Substitutions in a nanobody designed against a Pleosporales AA1-like domain-containing protein

Target, the AA1-like domain-containing protein: MQFSTILASTVLAFATGITAAPTPGQVTLRIFNDQSGINSEATIAADGKPNYITTIFANTAIGNAGFVGTSAQLVQFSDTTKCTLVNQNGWNWTIELDGRSKNFADLDGDVTKPIPTWIGGFTFQCSQA

Starting nanobody, numbered sequentially along the chain: QVQLVESGGGSVQAGGSLRLSCVASGDTSRIRAVGWFRQAPGKEREGVAALRLVSGITYYADSVKGRFTVSLDNAKNTVYLQMNSLKPEDTALYYCAAARSPIRGTDLLNKYDYWGQGTQVTVSA

Backbone model:
Amino acid sequence: MQFSTILASTVLAFATGITAAPTPGQVTLRIFNDQSGINSEATIAADGKPNYITTIFANTAIGNAGFVGTSAQLVQFSDTTKCTLVNQNGWNWTIELDGRSKNFADLDGDVTKPIPTWIGGFTFQCSQA
Amino acid sequence: QVQLVESGGGSVQAGGSLRLSCVASGDTSRIRAVGWFRQAPGKEREGVAALRLVSGITYYADSVKGRFTVSLDNAKNTVYLQMNSLKPEDTALYYCAAARSPIRGTDLLNKYDYWGQGTQVTVSA
Repeated sequence: MQFSTILASTVLAFATGITAAPTPGQVTLRIFNDQSGINSEATIAADGKPNYITTIFANTAIGNAGFVGTSAQLVQFSDTTKCTLVNQNGWNWTIELDGRSKNFADLDGDVTKPIPTWIGGFTFQCSQA
Repeated sequence: QVQLVESGGGSVQAGGSLRLSCVASGDTSRIRAVGWFRQAPGKEREGVAALRLVSGITYYADSVKGRFTVSLDNAKNTVYLQMNSLKPEDTALYYCAAARSPIRGTDLLNKYDYWGQGTQVTVSA
């Protein structure tokens, strides 16, 4: 008489772990393309070092669709988080995001008309206290 | 505290070409658009072309469409106006201007926060 020990069904509870509270020293950025409905996320250390968008969004929905977005949002951060998106290809214009008052930005700056913007030449960096 | 300096003006025969340059110095991190304007003797200043720096969208006055091209080169802080097929009517003092907000067109003088001193373009018949 063989008893097959059936392991209790492992209901894998993976789905909600992605929304865990922000870890100290990490920041997650979401890029949206409001025209296509595509979005994806990337997480970096808040160490002040620049990160190329083409690196941190590689193999994401935004990256696989060609690095085009309309808006950006901090989705995991702290109250002291300060971030910039920087155009490295000219004029070094910047978009600032922070954890207290400005966690969302339109990439072109025209909040009433989302304009698809190629971000493959951008870097993203964050610091926090 | 952005300063703009235009260059590349001069005299040319009708049908000729010139390229104007606009070089910015100071803190350009908040600049969102660059515009080219011109003023002929006895006329009001008019918008010629504009470029939104983030998206690369361009605007042109009808009088210059197909002849003038605004561009941002790979060198930092420089915007060009390539002027081809020049006409005597293009004779004017040309200004570069920069705005801290996005713009949607060429004739929005009050949206521009910083102005250059201008460069003269003279087109002889």

All structures and binding effects here are model predictions, and experiments might show otherwise.

Round 1 introduces I31→L in CDR1 and V54→I in CDR2, where I31 rests against target W91 and V54 against target W93. The pair is predicted to improve binding and becomes the parent. L31 and I54 keep the same tryptophan partners, while nanobody L53 and L72 gain contact with target W93 and nanobody S55 with target I115. Slightly reshaped aliphatic side chains may seat the loops more closely against the target, although neither substitution can be credited alone.

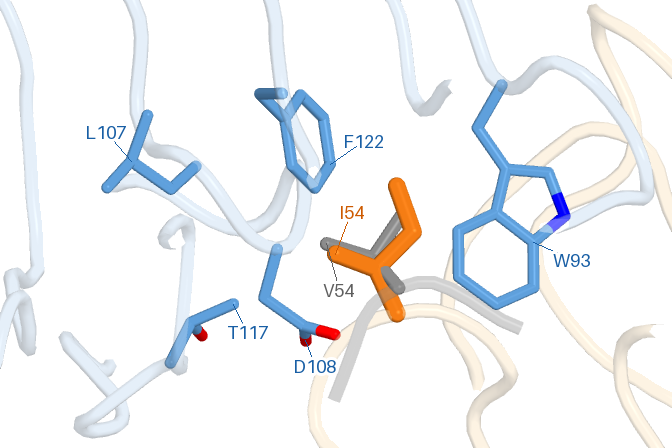
V54→I near target W93, L107 and D108, with the old side chain in gray, the new one in orange and target residues in blue. Each close-up shows one of several predicted models, with close polar atoms joined by dashes; the discussion ignores those that don't recur across predictions.

Round 2 makes I54→F, replacing the isoleucine that lies against target W93. Predicted affinity decreases sharply, and the parent is kept. The variant cannot be placed reliably on the target. Since valine and isoleucine both fit here, the larger, rigid phenyl ring probably exceeds the space beside W93.

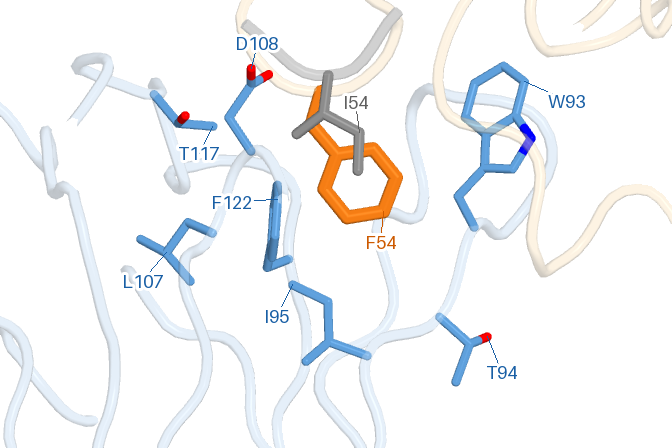
I54→F near target W93, I95, L107 and F122.

Round 3 combines V34→I in CDR1 with L53→N in CDR2. V34 only grazes target W91, whereas L53 contacts both W91 and W93. This variant is predicted to bind more tightly, and both substitutions are carried forward. I34 now rests against W91, N53 retains only the W93 contact, and nanobody N74 loses a contact with W93. The extra carbon of isoleucine plausibly fills a gap beside W91, and position 53 evidently need not be hydrophobic, but the two contributions are not separated.

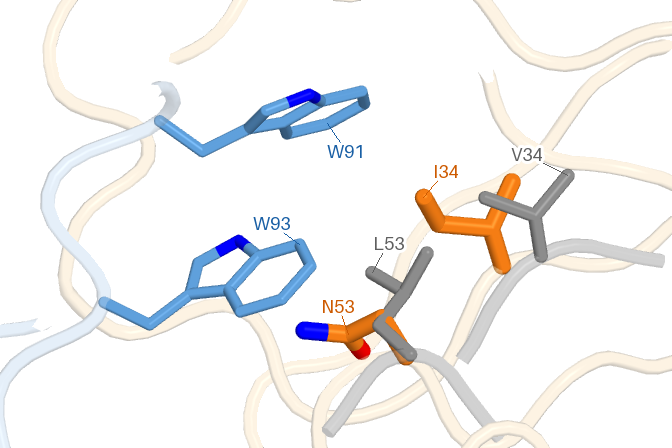
L53→N and V34→I beside target W91 and W93.

In round 4, I34→P replaces that same isoleucine next to target W91. The predicted effect is strongly negative, so I34 stays. No dependable binding arrangement emerges. Proline has less reach and no backbone NH, and may both withdraw support from the tryptophan and distort the strand leading out of CDR1.

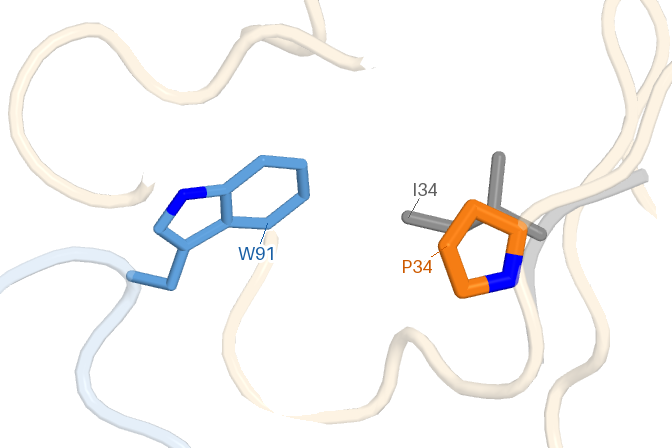
I34→P beside target W91, with the variant superimposed on the parent's pose.

Round 5 pairs T28→V with S29→D in CDR1. T28 touches target W91 and hydrogen-bonds to its backbone, while S29 forms a backbone-to-backbone hydrogen bond with target T94. Together they are expected to reduce affinity greatly and are discarded. The position of the nanobody becomes uncertain. Valine resembles threonine in shape but lacks its hydrogen-bonding hydroxyl, and aspartate brings a charge close to the paired backbones. Either could be responsible.

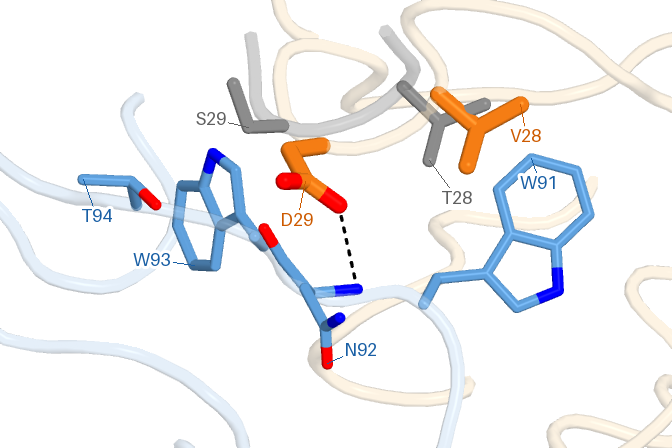
S29→D and T28→V near target W91, N92, W93 and T94.

The substitutions in round 6 are R30→V and L31→F. In the parent, R30 forms a salt bridge with target E96, and L31 contacts target W91. The variant is predicted to bind much more weakly and is not retained. Its contacts cannot be assigned with confidence. Valine cannot pair with the glutamate, and phenylalanine may crowd a site that accepts leucine or isoleucine, but the round does not distinguish these explanations.

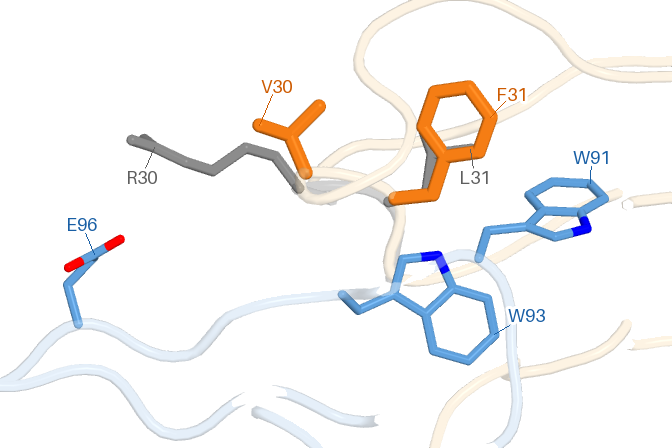
L31→F and R30→V near target W91, W93 and E96.

Round 7 applies I34→V and I54→F, where I34 contacts target W91 and I54 contacts target W93 and D108. This combination is predicted to impair binding severely, leaving the parent unchanged. The model finds no convincing complex. Phenylalanine is the likelier cause, because it had a similar effect alone in round 2, whereas V34 was accommodated in earlier designs.

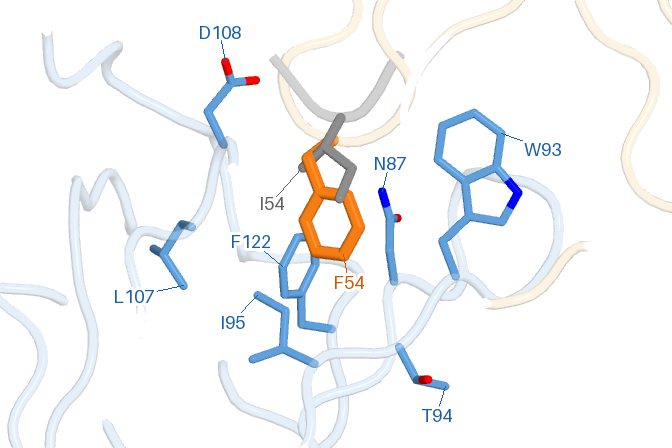
I54→F near target W93, I95, L107, D108 and F122.

Round 8 joins L31→F, at a contact with target W91, to I54→T, at a contact with target W93 and D108. Predicted affinity decreases steeply, and neither is adopted. The binding mode is unresolved. Threonine preserves the branching of isoleucine but places a hydroxyl in largely hydrophobic surroundings. F31 also appeared in round 6, which makes it suspect, although it is never tested alone.

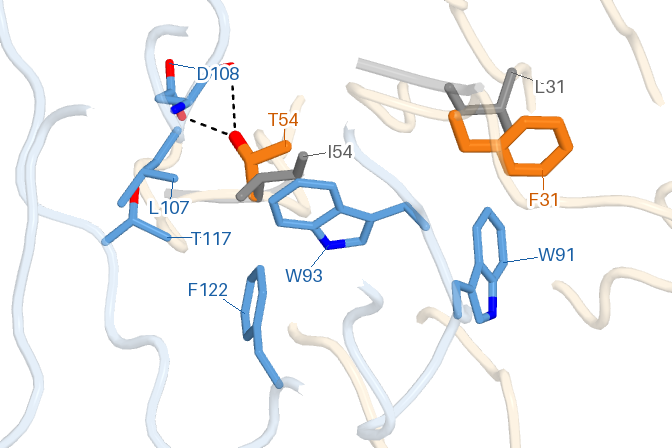
I54→T and L31→F near target W91, W93, L107 and F122.

Round 9 makes N53→D, changing the asparagine that lies against target W93. The substitution is expected to reduce affinity substantially, and N53 remains. The variant has no well-defined placement. Aspartate is almost the same size as asparagine, and neutral leucine was also accommodated, so charge is the likely problem. A carboxylate is costly to shield from water beside an aromatic ring, and it lacks the amide's hydrogen-bond donor.

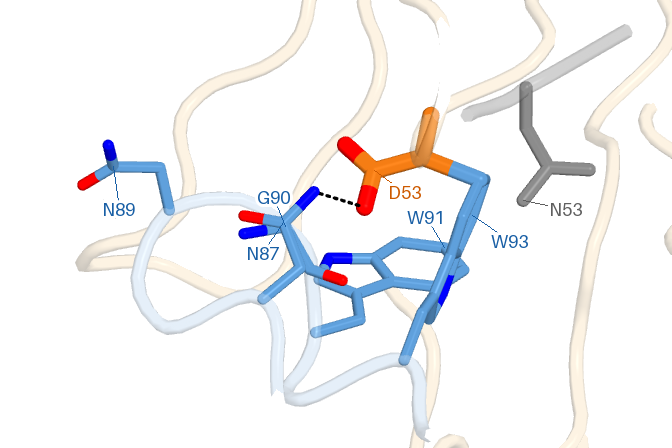
N53→D near target N87, N89, W91 and W93.

Round 10 introduces A33→T at a CDR1 position with no persistent target contact. The predicted effect is positive, and this variant becomes the parent. T33 likewise makes no lasting contact, but nanobody R52 regains the salt bridge with target D110 that it had in the starting design. Threonine may act indirectly by steadying neighboring side chains or loops, though its own contacts do not explain the result.

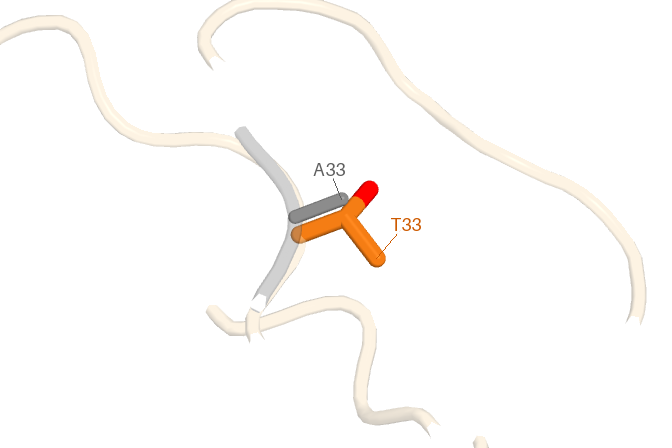
A33→T, with no target residue close enough to be drawn.

Round 11 changes CDR2 with N53→P and S55→G. N53 contacts target W93, while S55 hydrogen-bonds to target D108 through both backbone and side chain and also touches target I115. The pair is predicted to impair binding heavily and is dropped. No trustworthy pose is obtained. Glycine removes the hydroxyl that engages D108, and both substitutions alter the backbone's preferred shape, so either could disorganize the loop.

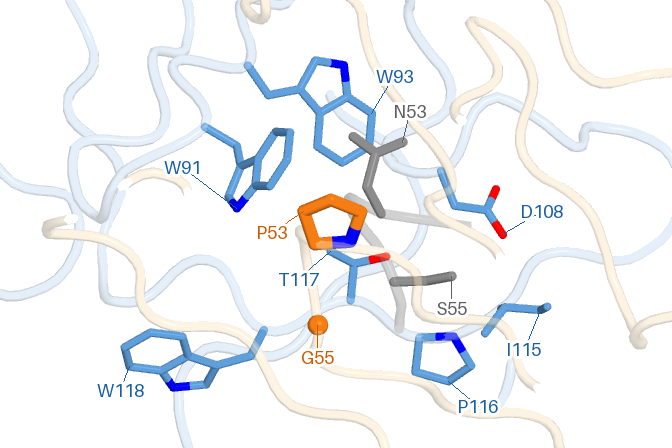
S55→G and N53→P near target W91, W93, D108 and I115.

In round 12, T28→R accompanies N53→Y. T28 contacts target W91 and bonds to its backbone, and N53 sits against target W93. The resulting nanobody is predicted to bind far more weakly, so the parent stands. Where it would sit is unclear. Both replacements are considerably larger than the originals and may crowd the tryptophans, with the share of each unknown.

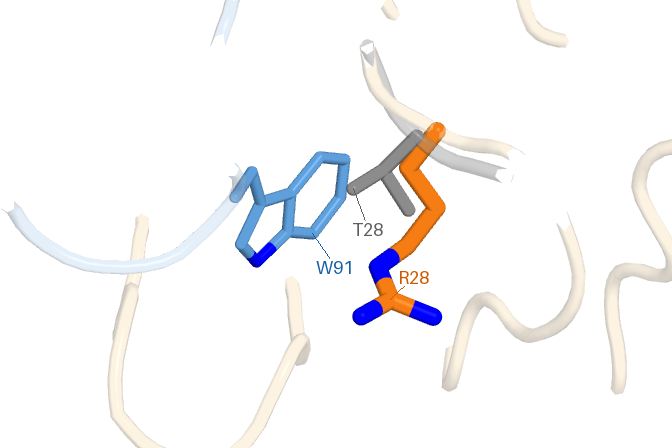
T28→R beside target W91.

Round 13 makes P102→G in CDR3, where the proline rests against target G109 and D110. Predicted affinity decreases markedly, and proline is retained. The complex is no longer modelled with confidence. Glycine gives up both the ring's contact surface and its backbone restraint, which may help to position nanobody R104 against the same target loop.

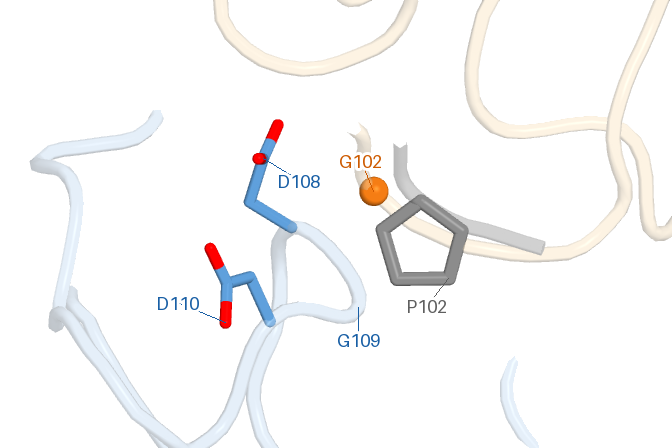
P102→G beside target D108, G109 and D110.

Round 14 combines S29→W and P102→V. S29 pairs through its backbone with target T94, and P102 touches target G109 and D110. The predicted effect is negative and large, and both are set aside. No reliable interface can be described. Valine supplies nonpolar surface without proline's restraint, while tryptophan may be too bulky to let the backbones meet. The outcome is consistent with a need for proline at 102 but does not isolate it.

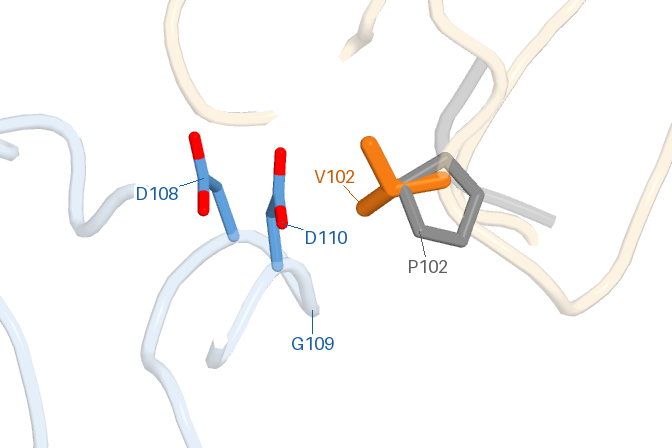
P102→V beside target D108, G109 and D110.

Round 15 tests S101→R at a CDR3 position that does not consistently touch the target. Predicted affinity is essentially unchanged, and the parent is kept. R101 also forms no stable contact. Although the nearby target loop is acidic, an added positive charge apparently offers little unless it reaches a partner.

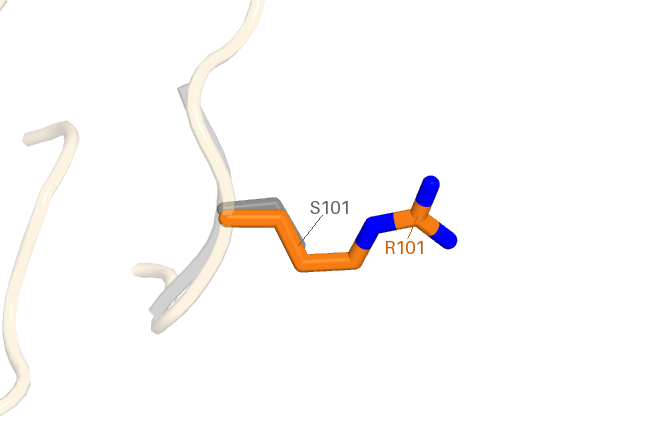
S101→R, with no target residue within drawing range.

Round 16 pairs T28→W with R104→H. T28 touches target W91 and hydrogen-bonds to its backbone, while R104 forms a salt bridge with target D110, hydrogen-bonds to T112 and lies against K113. The combination is expected to reduce affinity considerably and is not adopted. The nanobody's orientation is poorly determined. Histidine is shorter than arginine and mostly uncharged, so it would probably lose the salt bridge, and tryptophan cannot reproduce the small hydroxyl-bearing side chain at 28. Either change might suffice.

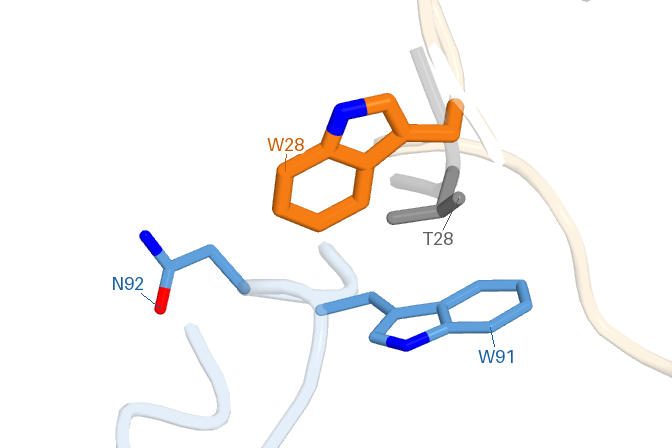
T28→W beside target W91 and N92.

The best design overall is the parent from round 10, carrying I31→L, A33→T, V34→I, L53→N and V54→I. It is predicted to bind much more tightly than the starting nanobody, and its interface is modelled with moderate confidence.

Final nanobody: QVQLVESGGGSVQAGGSLRLSCVASGDTSRLRTIGWFRQAPGKEREGVAALRNISGITYYADSVKGRFTVSLDNAKNTVYLQMNSLKPEDTALYYCAAARSPIRGTDLLNKYDYWGQGTQVTVSA

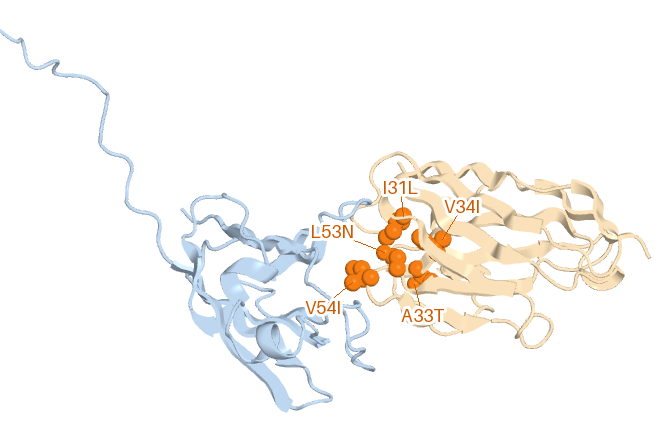
The final complex, with the target in pale blue, the nanobody in pale orange and side chains that differ from the start as orange spheres.

The predictions favor a binder that encloses the target's loop tryptophans with compact side chains. Target W91 is surrounded by nanobody T28 and I34 and by framework residues A24, L72, N74, N77 and V79, with T28, N74 and N77 also providing hydrogen bonds. Target W93 meets nanobody N53, I54 and L72. The favored pattern is aliphatic residues at 34 and 54, a neutral residue at 53 and threonine at 28, supported by leucine at 31 and threonine at 33, neither of which contacts the target steadily in the final model.

Around this core, the predictions favor keeping the polar contacts. Nanobody S29 and R32 hydrogen-bond to the backbone of target T94, and nanobody R30 pairs with target E96. The acidic target loop containing D108 and D110 is met by arginines at 52 and 104, serine at 55 and proline at 102, while nanobody I57 covers target I115. The clearest things to avoid are phenylalanine at 54, proline at 34, aspartate at 53 and glycine at 102, each predicted to impair binding strongly on its own. Bulky residues at 28, 29, 31 and 53, and loss of R30, S55 or R104, also appear unfavorable, but that evidence comes only from paired substitutions.